Student: Which surface of the bacterial addiction module toxin RelE does this antibody Fv cover? Here are the sequences.

Target: MLKIEKGTKYAVVYTKAFLRDFRRLDKSDRYDLQKLHTIIQQLADGEILDASPRHHRLHGDMQGFFECHIQGDWLLVYERREKELILVAQRTGTHSALFG

Starting design: VH: EVQLQESGPSLVKPSQTLSLTCSVTGDSISRPKLSWIRKFPGNKLEYMGYIDDSGDTYYHPSLKSRISITRDTSKNQYYLQLNSVTTEDTATYYCARHNDPYWGQGTSVTVSS VL: DIVLTQSPATLSVTPGDSVSLSCRASQSVELFRHWYQQKSHESPRLLIKYLLFRSSGIPSRFSGSGSGTDFTLSINSVETEDFGMYFCQQDYVDPWTFGGGTKLEIK

In silico complex, binder last:
Amino acid sequence: MLKIEKGTKYAVVYTKAFLRDFRRLDKSDRYDLQKLHTIIQQLADGEILDASPRHHRLHGDMQGFFECHIQGDWLLVYERREKELILVAQRTGTHSALFG
Amino acid sequence: EVQLQESGPSLVKPSQTLSLTCSVTGDSISRPKLSWIRKFPGNKLEYMGYIDDSGDTYYHPSLKSRISITRDTSKNQYYLQLNSVTTEDTATYYCARHNDPYWGQGTSVTVSS
Amino acid sequence: DIVLTQSPATLSVTPGDSVSLSCRASQSVELFRHWYQQKSHESPRLLIKYLLFRSSGIPSRFSGSGSGTDFTLSINSVETEDFGMYFCQQDYVDPWTFGGGTKLEIK
């Protein structure tokens, strides 16, 4: 895991899987990765994106994780660990790339 | 392969307007932002501003009163206009797509009487 | 504005040495940290994007790392073609900014 955030309510941690996903999106040249960052920053500041129908609690093996939409079919899968005050960026990409 | 080429005058007198063109050739449409960057004598780099694929612009606050970035999508060209130049605007000017591996070759502009 | 402070200003090395160039941001810029190389009479060339990822065609001797507000460009076994200027850059918030540069020169 990579932890590089300071100065937000939650410190941001990036999993190895997230970093691979991020690299894949960057290589495709179809995604504005600053939009992903904006959402991660909002979550790390403690903002709740629950006013959007695209902010969903995940189930099964991913219970305790959430997904939210960055743009169109582009998702972020994340977890906020309240005891540790960390935001874990778990995965990112299209629904089919993540769950298919 | 995308290529960028800056063009325009190499000498501009103080108080005049500097006008530069960035011509983009090649087969890539995925980068959403085109930036103008300048390198001053002494190796300092400054982002001047950018224009995105919607035509929306961002300008560096120190330049906002005198800068304009525009584009002509039919010619695949981007334009920089910098009004009321002074000798402090002497620099090499580059255009670059956001996070593109290579920038344009740059064009040297001197502002002098 | 986010200030990027590069150190050292000049780094003199012999080819084959391994080196690290440092950049410190005045606040966190997350993954939005990049490294550029500029050789004499050339345009800047993107080396490392998003803290960690080599740009296309960049040799594996270049790598990026960082934590907190600090980030580093590492060059394993410097080659003669590597001498020149190196700039860190952030595109986290407007205005996007560059560091002041580190000159890598032959000893």

Tutor: It covers a largely helical face, with hydrophobic Leu19, Phe22 and Leu33, acidic Asp26, Asp29 and Asp32, and polar Gln34, His37 and Gln41. All structures and binding changes here come from a model's predictions, not from measurement. Numbering is sequential along each chain. Binder residues carry VH or VL, and the rest are RelE's.

Student: For the first round, say whether VH Asp100 to Arg raises binding.

Tutor: It does, in the prediction, and the variant becomes the incumbent, the design on which further mutations are made. The aspartate in CDR-H3 has no lasting partner. Arginine forms salt bridges with Asp26 and Asp29 and a hydrogen bond to the Asp26 backbone, although VH Ser30 loses its bond to the Asp29 backbone. Swapping negative for positive charge probably suits this acidic patch.

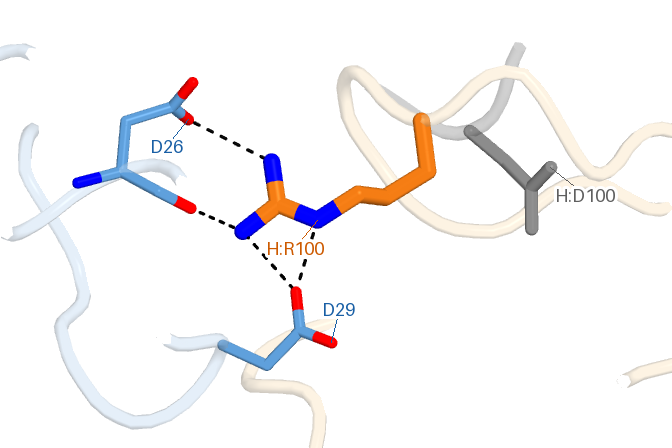
VH Asp100 to Arg beside Asp26 and Asp29, with the old side chain gray, the new one orange and target residues blue. Throughout, dashed lines are the polar contacts of just the one model drawn; some don't hold up in repeat predictions, and the text doesn't count them.

Student: Determine whether binding rises after VL Glu30 to Phe.

Tutor: Yes, predicted binding rises, and the mutation is kept. Glutamate in CDR-L1 hydrogen-bonds to Tyr14, whereas phenylalanine lies against Glu5, His37 and Gln41 and makes a backbone hydrogen bond to Glu5. VL Ser28 and VL Arg33 also engage Glu5, while VH salt bridges to Asp26 and Asp32 disappear. The ring plausibly helps by covering more surface and removing a negative charge near Glu5.

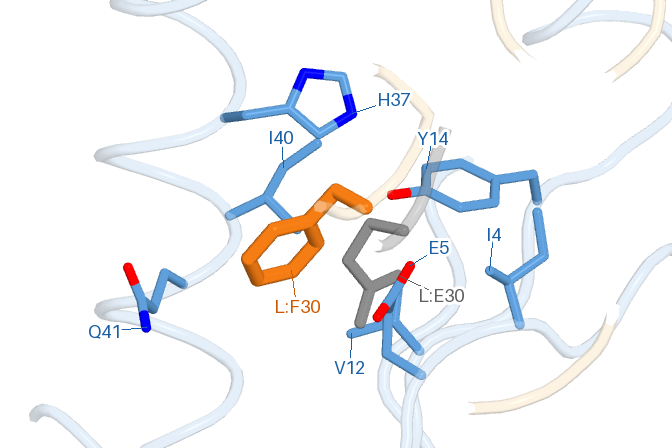
VL Glu30 to Phe, with Glu5, Tyr14, His37 and Gln41.

Student: Could VL Phe30 to Lys, VL Tyr50 to Val and VL Tyr92 to His weaken the interaction?

Tutor: Yes, they are expected to weaken it greatly, so the incumbent stays. Its VL Phe30 and VL Tyr92 meet His37 and Gln41, and VL Tyr50 rests on Phe22, Asp26 and Leu33. The variant cannot be placed reliably, so its contacts are unknown. Lost aromatic packing is a reasonable guess, with no single mutation to blame.

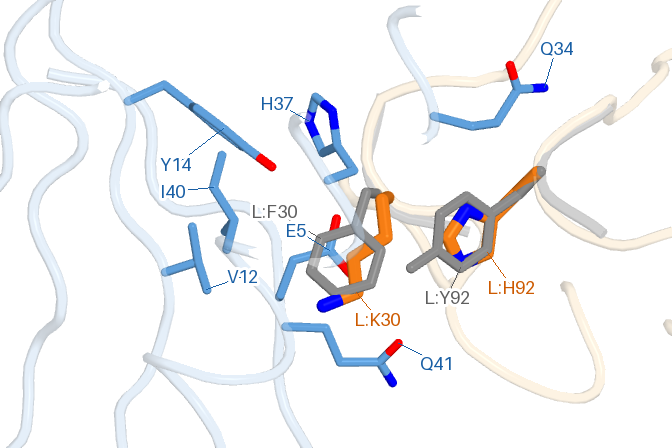
VL Phe30 to Lys and VL Tyr92 to His, overlaid on the earlier pose near Glu5, His37 and Gln41.

Student: Does VL Tyr50 to Ile alone disrupt association with the target?

Tutor: Yes, modelled association is severely disrupted, and the mutation is dropped. Again no trustworthy placement emerges, but now the change is isolated. Isoleucine is hydrophobic too, yet its short, branched side chain probably cannot span Phe22, Asp26 and Leu33 as this CDR-L2 ring does.

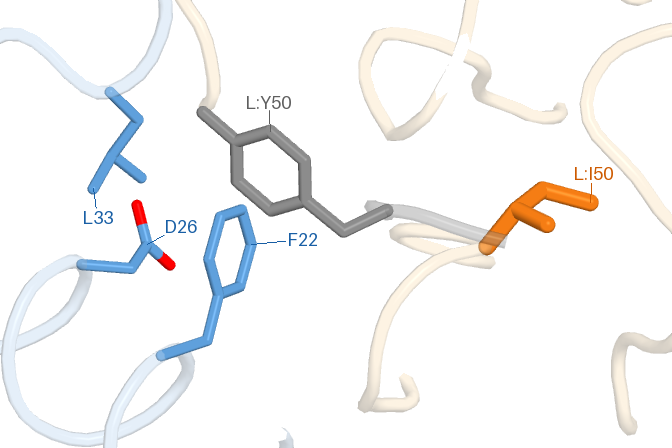
VL Tyr50 to Ile, overlaid on the earlier pose beside Phe22, Asp26 and Leu33.

Student: Say whether VH Ser54 to Lys raises binding.

Tutor: It doesn't; predicted binding is about flat, and serine stays. Neither residue at this CDR-H2 position keeps hold of RelE, so the added charge seems to have nothing to pair with.

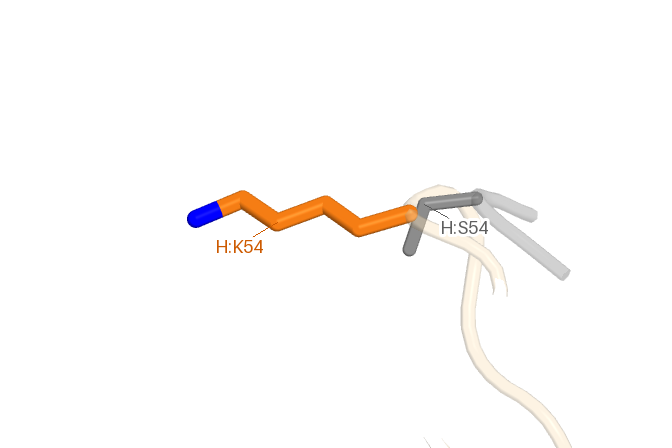
VH Ser54 to Lys, with no target residue near enough to draw.

Student: Does binding rise after VH Asn99 to Leu, VL Ser28 to Phe and VL Leu31 to Ile?

Tutor: No, it is predicted to fall sharply, and the incumbent stands. VL Leu31 nestles among Ile4, Tyr14, Leu19 and Phe22, while isoleucine meets only Leu2. VL Phe28 trades serine's hydrogen bond to Glu5 for packing along Ile4 to Gly7, and VH Leu99 loses a faint touch on Asp26. Leaving the hydrophobic cluster may be the main cost, though this round cannot separate the mutations.

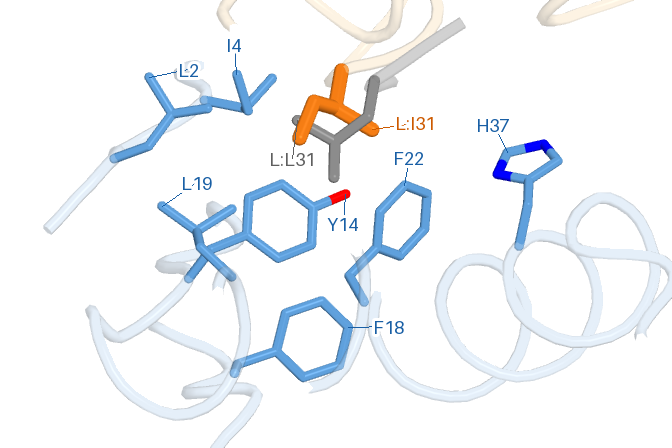
VL Leu31 to Ile among Leu2, Ile4, Tyr14, Leu19 and Phe22.

Student: Could VH Asp56 to Asn weaken the interaction?

Tutor: Unlikely; it is expected to stay similar, and the incumbent is unchanged. This CDR-H2 position has no stable contact before or after, so removing its negative charge apparently matters little.

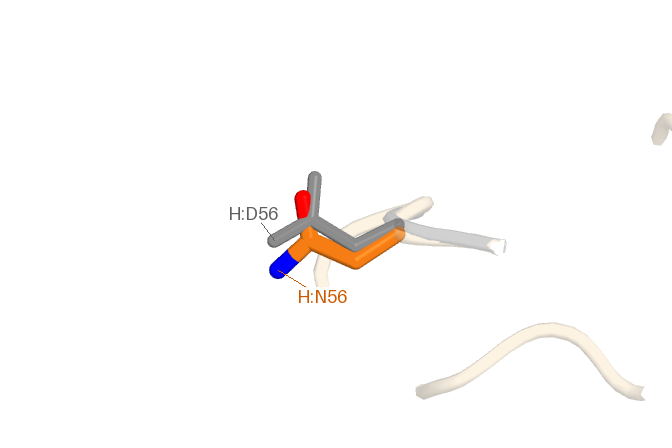
VH Asp56 to Asn, with the old binder overlaid on the new pose and no target residue close enough to show.

Student: Do VL Phe32 to Tyr, VL Tyr50 to Trp and VL Phe53 to Tyr disrupt association?

Tutor: Yes, badly, according to the model, so none is kept. VL Tyr32 hydrogen-bonds to the backbone of Leu33 and His37 but stops packing against Leu33. VL Tyr53 similarly swaps packing against Leu19 for a bond to its backbone. VL Trp50 keeps tyrosine's neighbours and bonds to Asp26, while VL Phe30 leaves His37 and Gln41. The new hydrogen bonds may not repay the lost packing, since polar groups must shed water to form them.

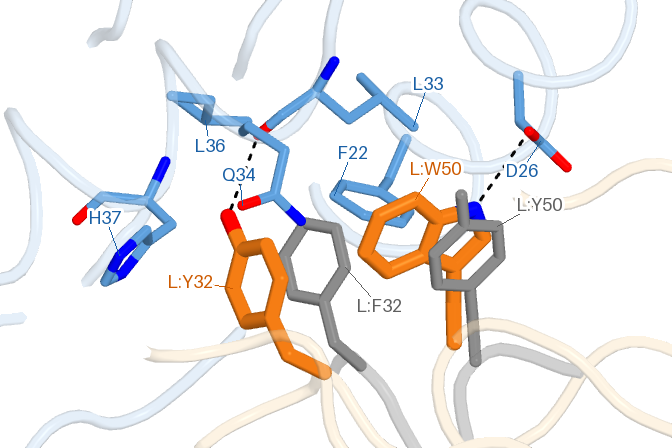
VL Phe32 to Tyr and VL Tyr50 to Trp, with Phe22, Asp26, Leu33 and His37.

Student: Say whether VL Phe30 to Val raises binding.

Tutor: It doesn't; it lowers predicted binding, and phenylalanine stays. Valine only grazes Ile4, Glu5 and Tyr14, without the ring's reach to His37 and Gln41. VL Ser28 and VL Arg33 also release Glu5. Size appears to count here as well as hydrophobicity.

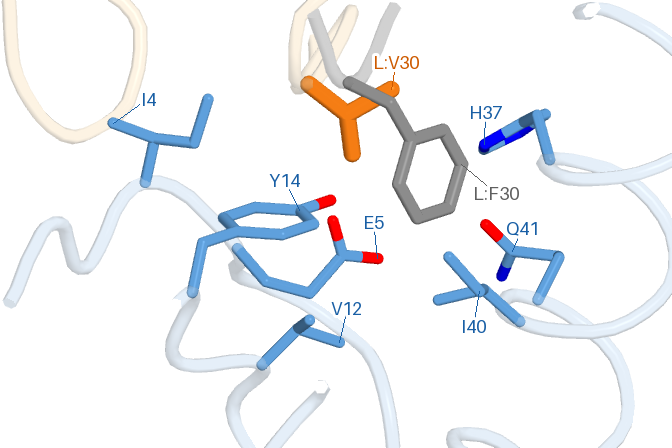
VL Phe30 to Val, with Ile4, Glu5, Tyr14, His37 and Gln41.

Student: Determine whether binding rises after VH Pro32 to Arg, VL Val93 to Asn and VL Pro95 to Gln.

Tutor: Yes, computed binding rises, and all three enter the incumbent. Proline in CDR-H1 hardly reaches Asp29, but arginine forms a salt bridge with it, as VH Arg97 now does too. In CDR-L3, VL Asn93 gains a backbone hydrogen bond to Gln34 that valine lacks, while VL position 95 stays out of contact. The benefit could come from these bonds or from loops reshaped without their prolines.

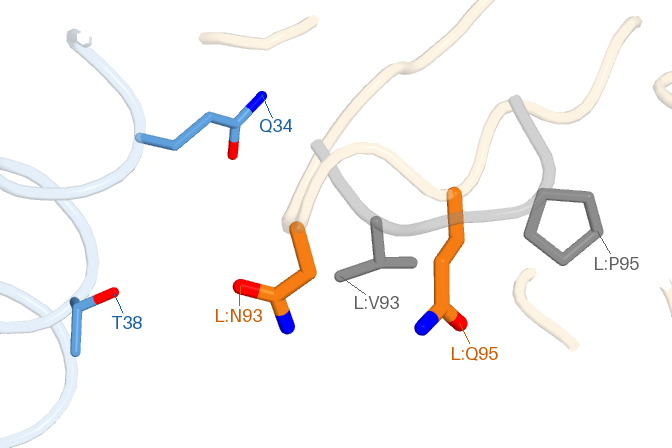
VL Val93 to Asn and VL Pro95 to Gln near Gln34 and Thr38.

Student: Could VH Arg32 to Asn, VL Arg33 to Ile and VL Phe53 to Leu weaken the interaction?

Tutor: Yes, the model has it much weaker, and they are discarded. VH Asn32 loses the salt bridge to Asp29, as does VH Arg97. VL Ile33 gives up a marginal contact with Ile4, and VL Leu53 keeps Arg23 but moves from Leu19 to Phe22. Packing around Asp26 thins as well. With charge and shape changing together, the cause stays open.

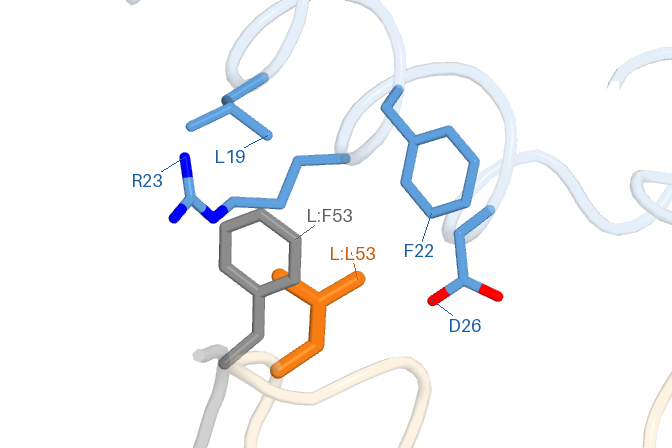
VL Phe53 to Leu beside Leu19, Phe22 and Arg23.

Student: Do VL Tyr50 to Ile, VL Leu52 to Phe and VL Arg54 to Phe disrupt association?

Tutor: Yes, predicted association suffers heavily, so the incumbent holds. VL Ile50 retains Phe22 but loses Asp26 and Leu33. VL Phe52 keeps Leu2 without Leu19, and VL position 54 merely skims Arg23 either way. This agrees with the isolated isoleucine result and suggests that rings elsewhere in CDR-L2 cannot replace the tyrosine.

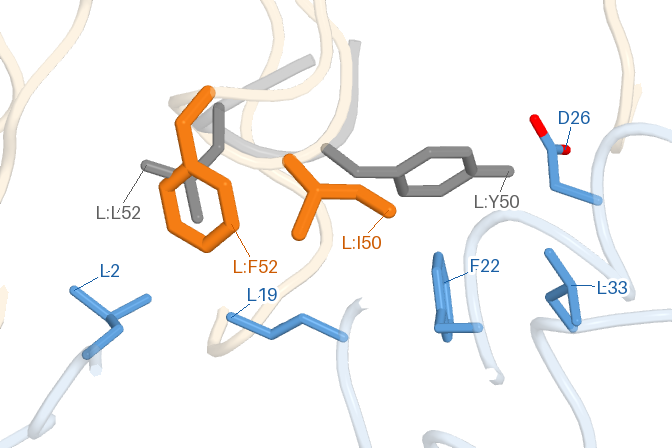
VL Leu52 to Phe and VL Tyr50 to Ile, with Leu2, Leu19, Phe22, Asp26 and Leu33.

Student: Say whether VL Leu31 to Tyr, VL Lys49 to Arg and VL Asp94 to Ala raise binding.

Tutor: They don't; modelled binding drops steeply, and none carries forward. VL Tyr31 holds only Tyr14, losing Ile4, Leu19 and Phe22. In the framework, VL Arg49 preserves the salt bridge to Asp26. VL Ala94 removes a like charge near Asp32 but also the contact with Gln34. A poor fit at VL position 31 is again a suspect, though it is not changed alone.

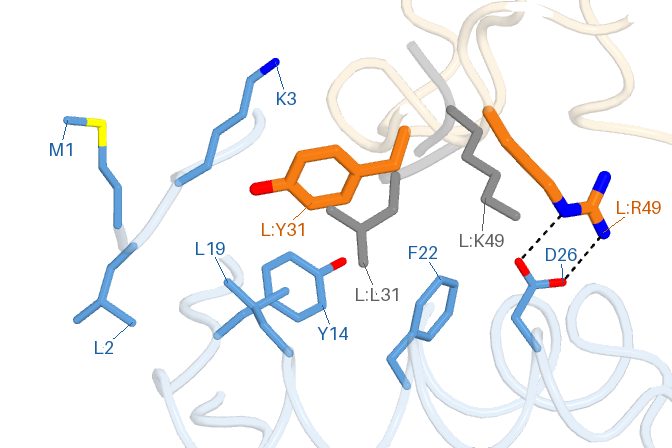
VL Leu31 to Tyr and VL Lys49 to Arg, with Tyr14, Leu19, Phe22 and Asp26.

Student: Determine whether binding rises after VL Tyr92 to Leu.

Tutor: Yes, it rises in the prediction, giving a new incumbent. Leucine in CDR-L3 still leans on His37 but lacks tyrosine's hydrogen bond to Gln41. Elsewhere, VH Asn99 gains a hydrogen bond to Asp32, and VL Leu52 leaves Leu2 and Leu19. The Gln41 bond looks dispensable, but these contacts do not clearly explain the gain.

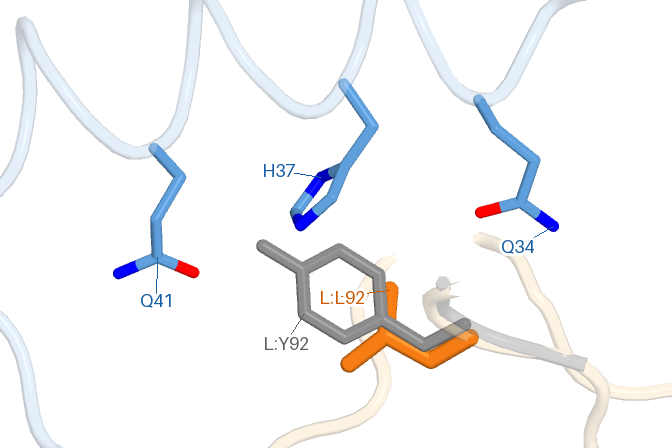
VL Tyr92 to Leu beside Gln34, His37 and Gln41.

Student: Could VL Ser28 to Glu, VL Phe32 to Val and VL Asp94 to Thr weaken the interaction?

Tutor: Yes, weakening is predicted, and they are set aside. VL Val32 keeps His37 but loses Leu33 and Gln34. VL Glu28 meets Thr8 where serine brushes Lys6, and VL Thr94 sheds the charge near Asp32 but scarcely reaches Gln34. The binder shifts, costing CDR-H3 contacts with the acidic patch. Perhaps the missing ring helps seat it, although the other mutations may contribute.

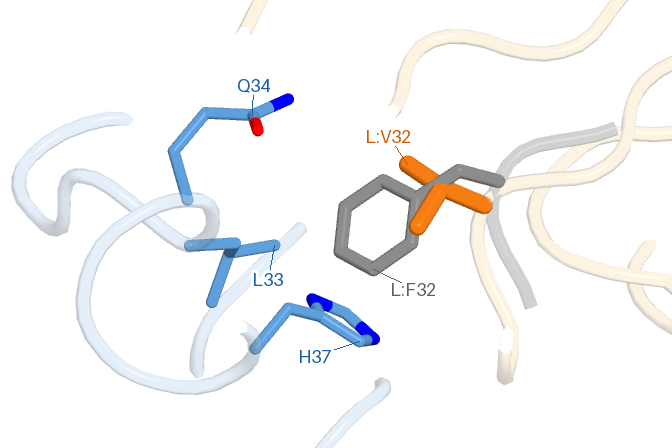
VL Phe32 to Val beside Leu33, Gln34 and His37.

Student: Does VL Leu51 to Tyr disrupt association?

Tutor: No, computed association is essentially unaffected, and leucine remains. Both side chains sit against Leu2, so this CDR-L2 site seems to tolerate a ring without profiting from it.

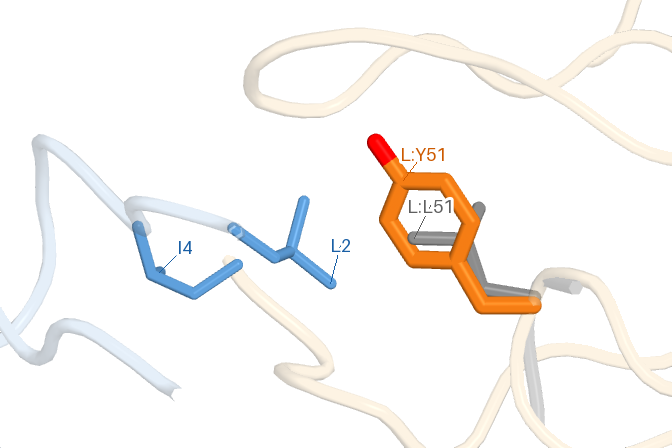
VL Leu51 to Tyr near Leu2 and Ile4.

Student: Say whether VH Arg32 to Lys raises binding.

Tutor: It doesn't; predicted binding is roughly level, so arginine stays. Lysine keeps the Asp29 salt bridge, adding packing and a bond to that residue's backbone. VH Arg31 also engages Asp29, but VH Arg100 loses its bonds to Asp26 and VH Asn99 its bond to Asp32. Gains and losses may cancel.

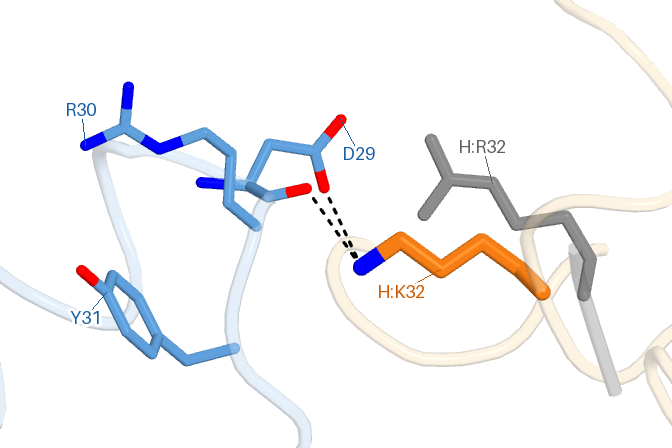
VH Arg32 to Lys beside Asp29, Arg30 and Tyr31.

Student: Determine whether binding rises after VH Arg32 to Gly.

Tutor: No, it stays about flat in the model, and the incumbent is retained. Glycine has no lasting contact, and VH Arg97 also loses its bridge to Asp29, but VH Arg100 forms one instead. That possible compensation suggests the VH Arg32 salt bridge is optional, even though it arrives in a favorable round.

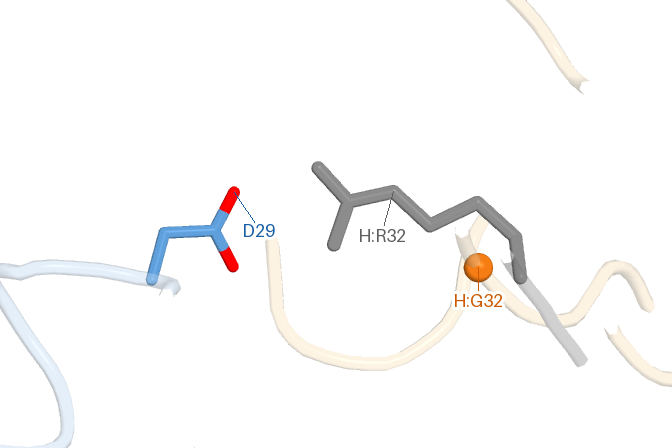
VH Arg32 to Gly beside Asp29.

Student: Which design comes out best overall?

Tutor: The incumbent, whose predicted binding is far better than the start's, with a confidently modelled interface. It carries VH Pro32 to Arg, VH Asp100 to Arg, VL Glu30 to Phe, VL Tyr92 to Leu, VL Val93 to Asn and VL Pro95 to Gln.

Its sequence: VH: EVQLQESGPSLVKPSQTLSLTCSVTGDSISRRKLSWIRKFPGNKLEYMGYIDDSGDTYYHPSLKSRISITRDTSKNQYYLQLNSVTTEDTATYYCARHNRPYWGQGTSVTVSS VL: DIVLTQSPATLSVTPGDSVSLSCRASQSVFLFRHWYQQKSHESPRLLIKYLLFRSSGIPSRFSGSGSGTDFTLSINSVETEDFGMYFCQQDLNDQWTFGGGTKLEIK

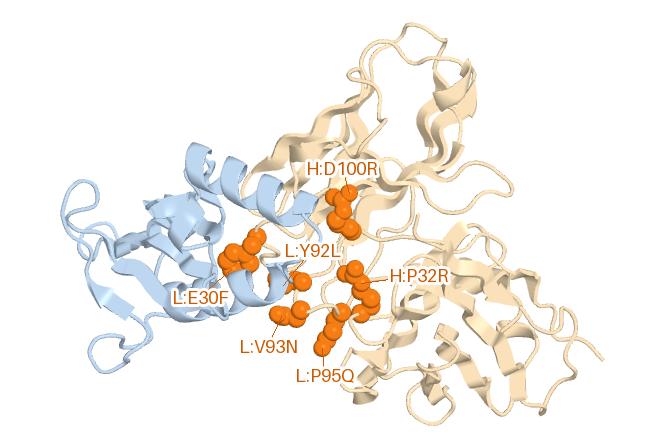
The final complex, with RelE pale blue, the binder pale orange and side chains that differ from the start as orange spheres.

Student: So what does this target want from a binder?

Tutor: The predictions favor closely fitted hydrophobic side chains from VL and positive charge facing Asp26 and Asp29. Single mutations support VH Arg100 at those aspartates, VL Tyr50 across Phe22, Asp26 and Leu33, the large VL Phe30 by His37 and Gln41, and VL Leu92 on His37. Grouped mutations suggest, less firmly, keeping VL Leu31, VL Phe32 and VL Phe53 on the hydrophobic patch. VL Lys49 pairs with Asp26, and CDR-L3 adds backbone hydrogen bonds to Gln34.

The predictions discourage shrinking the rings at VL positions 30 and 50, or trading packing for extra hydrogen bonds. They show little to gain from changing charges in CDR-H2, away from the target, or from adding another partner for an aspartate that already has one.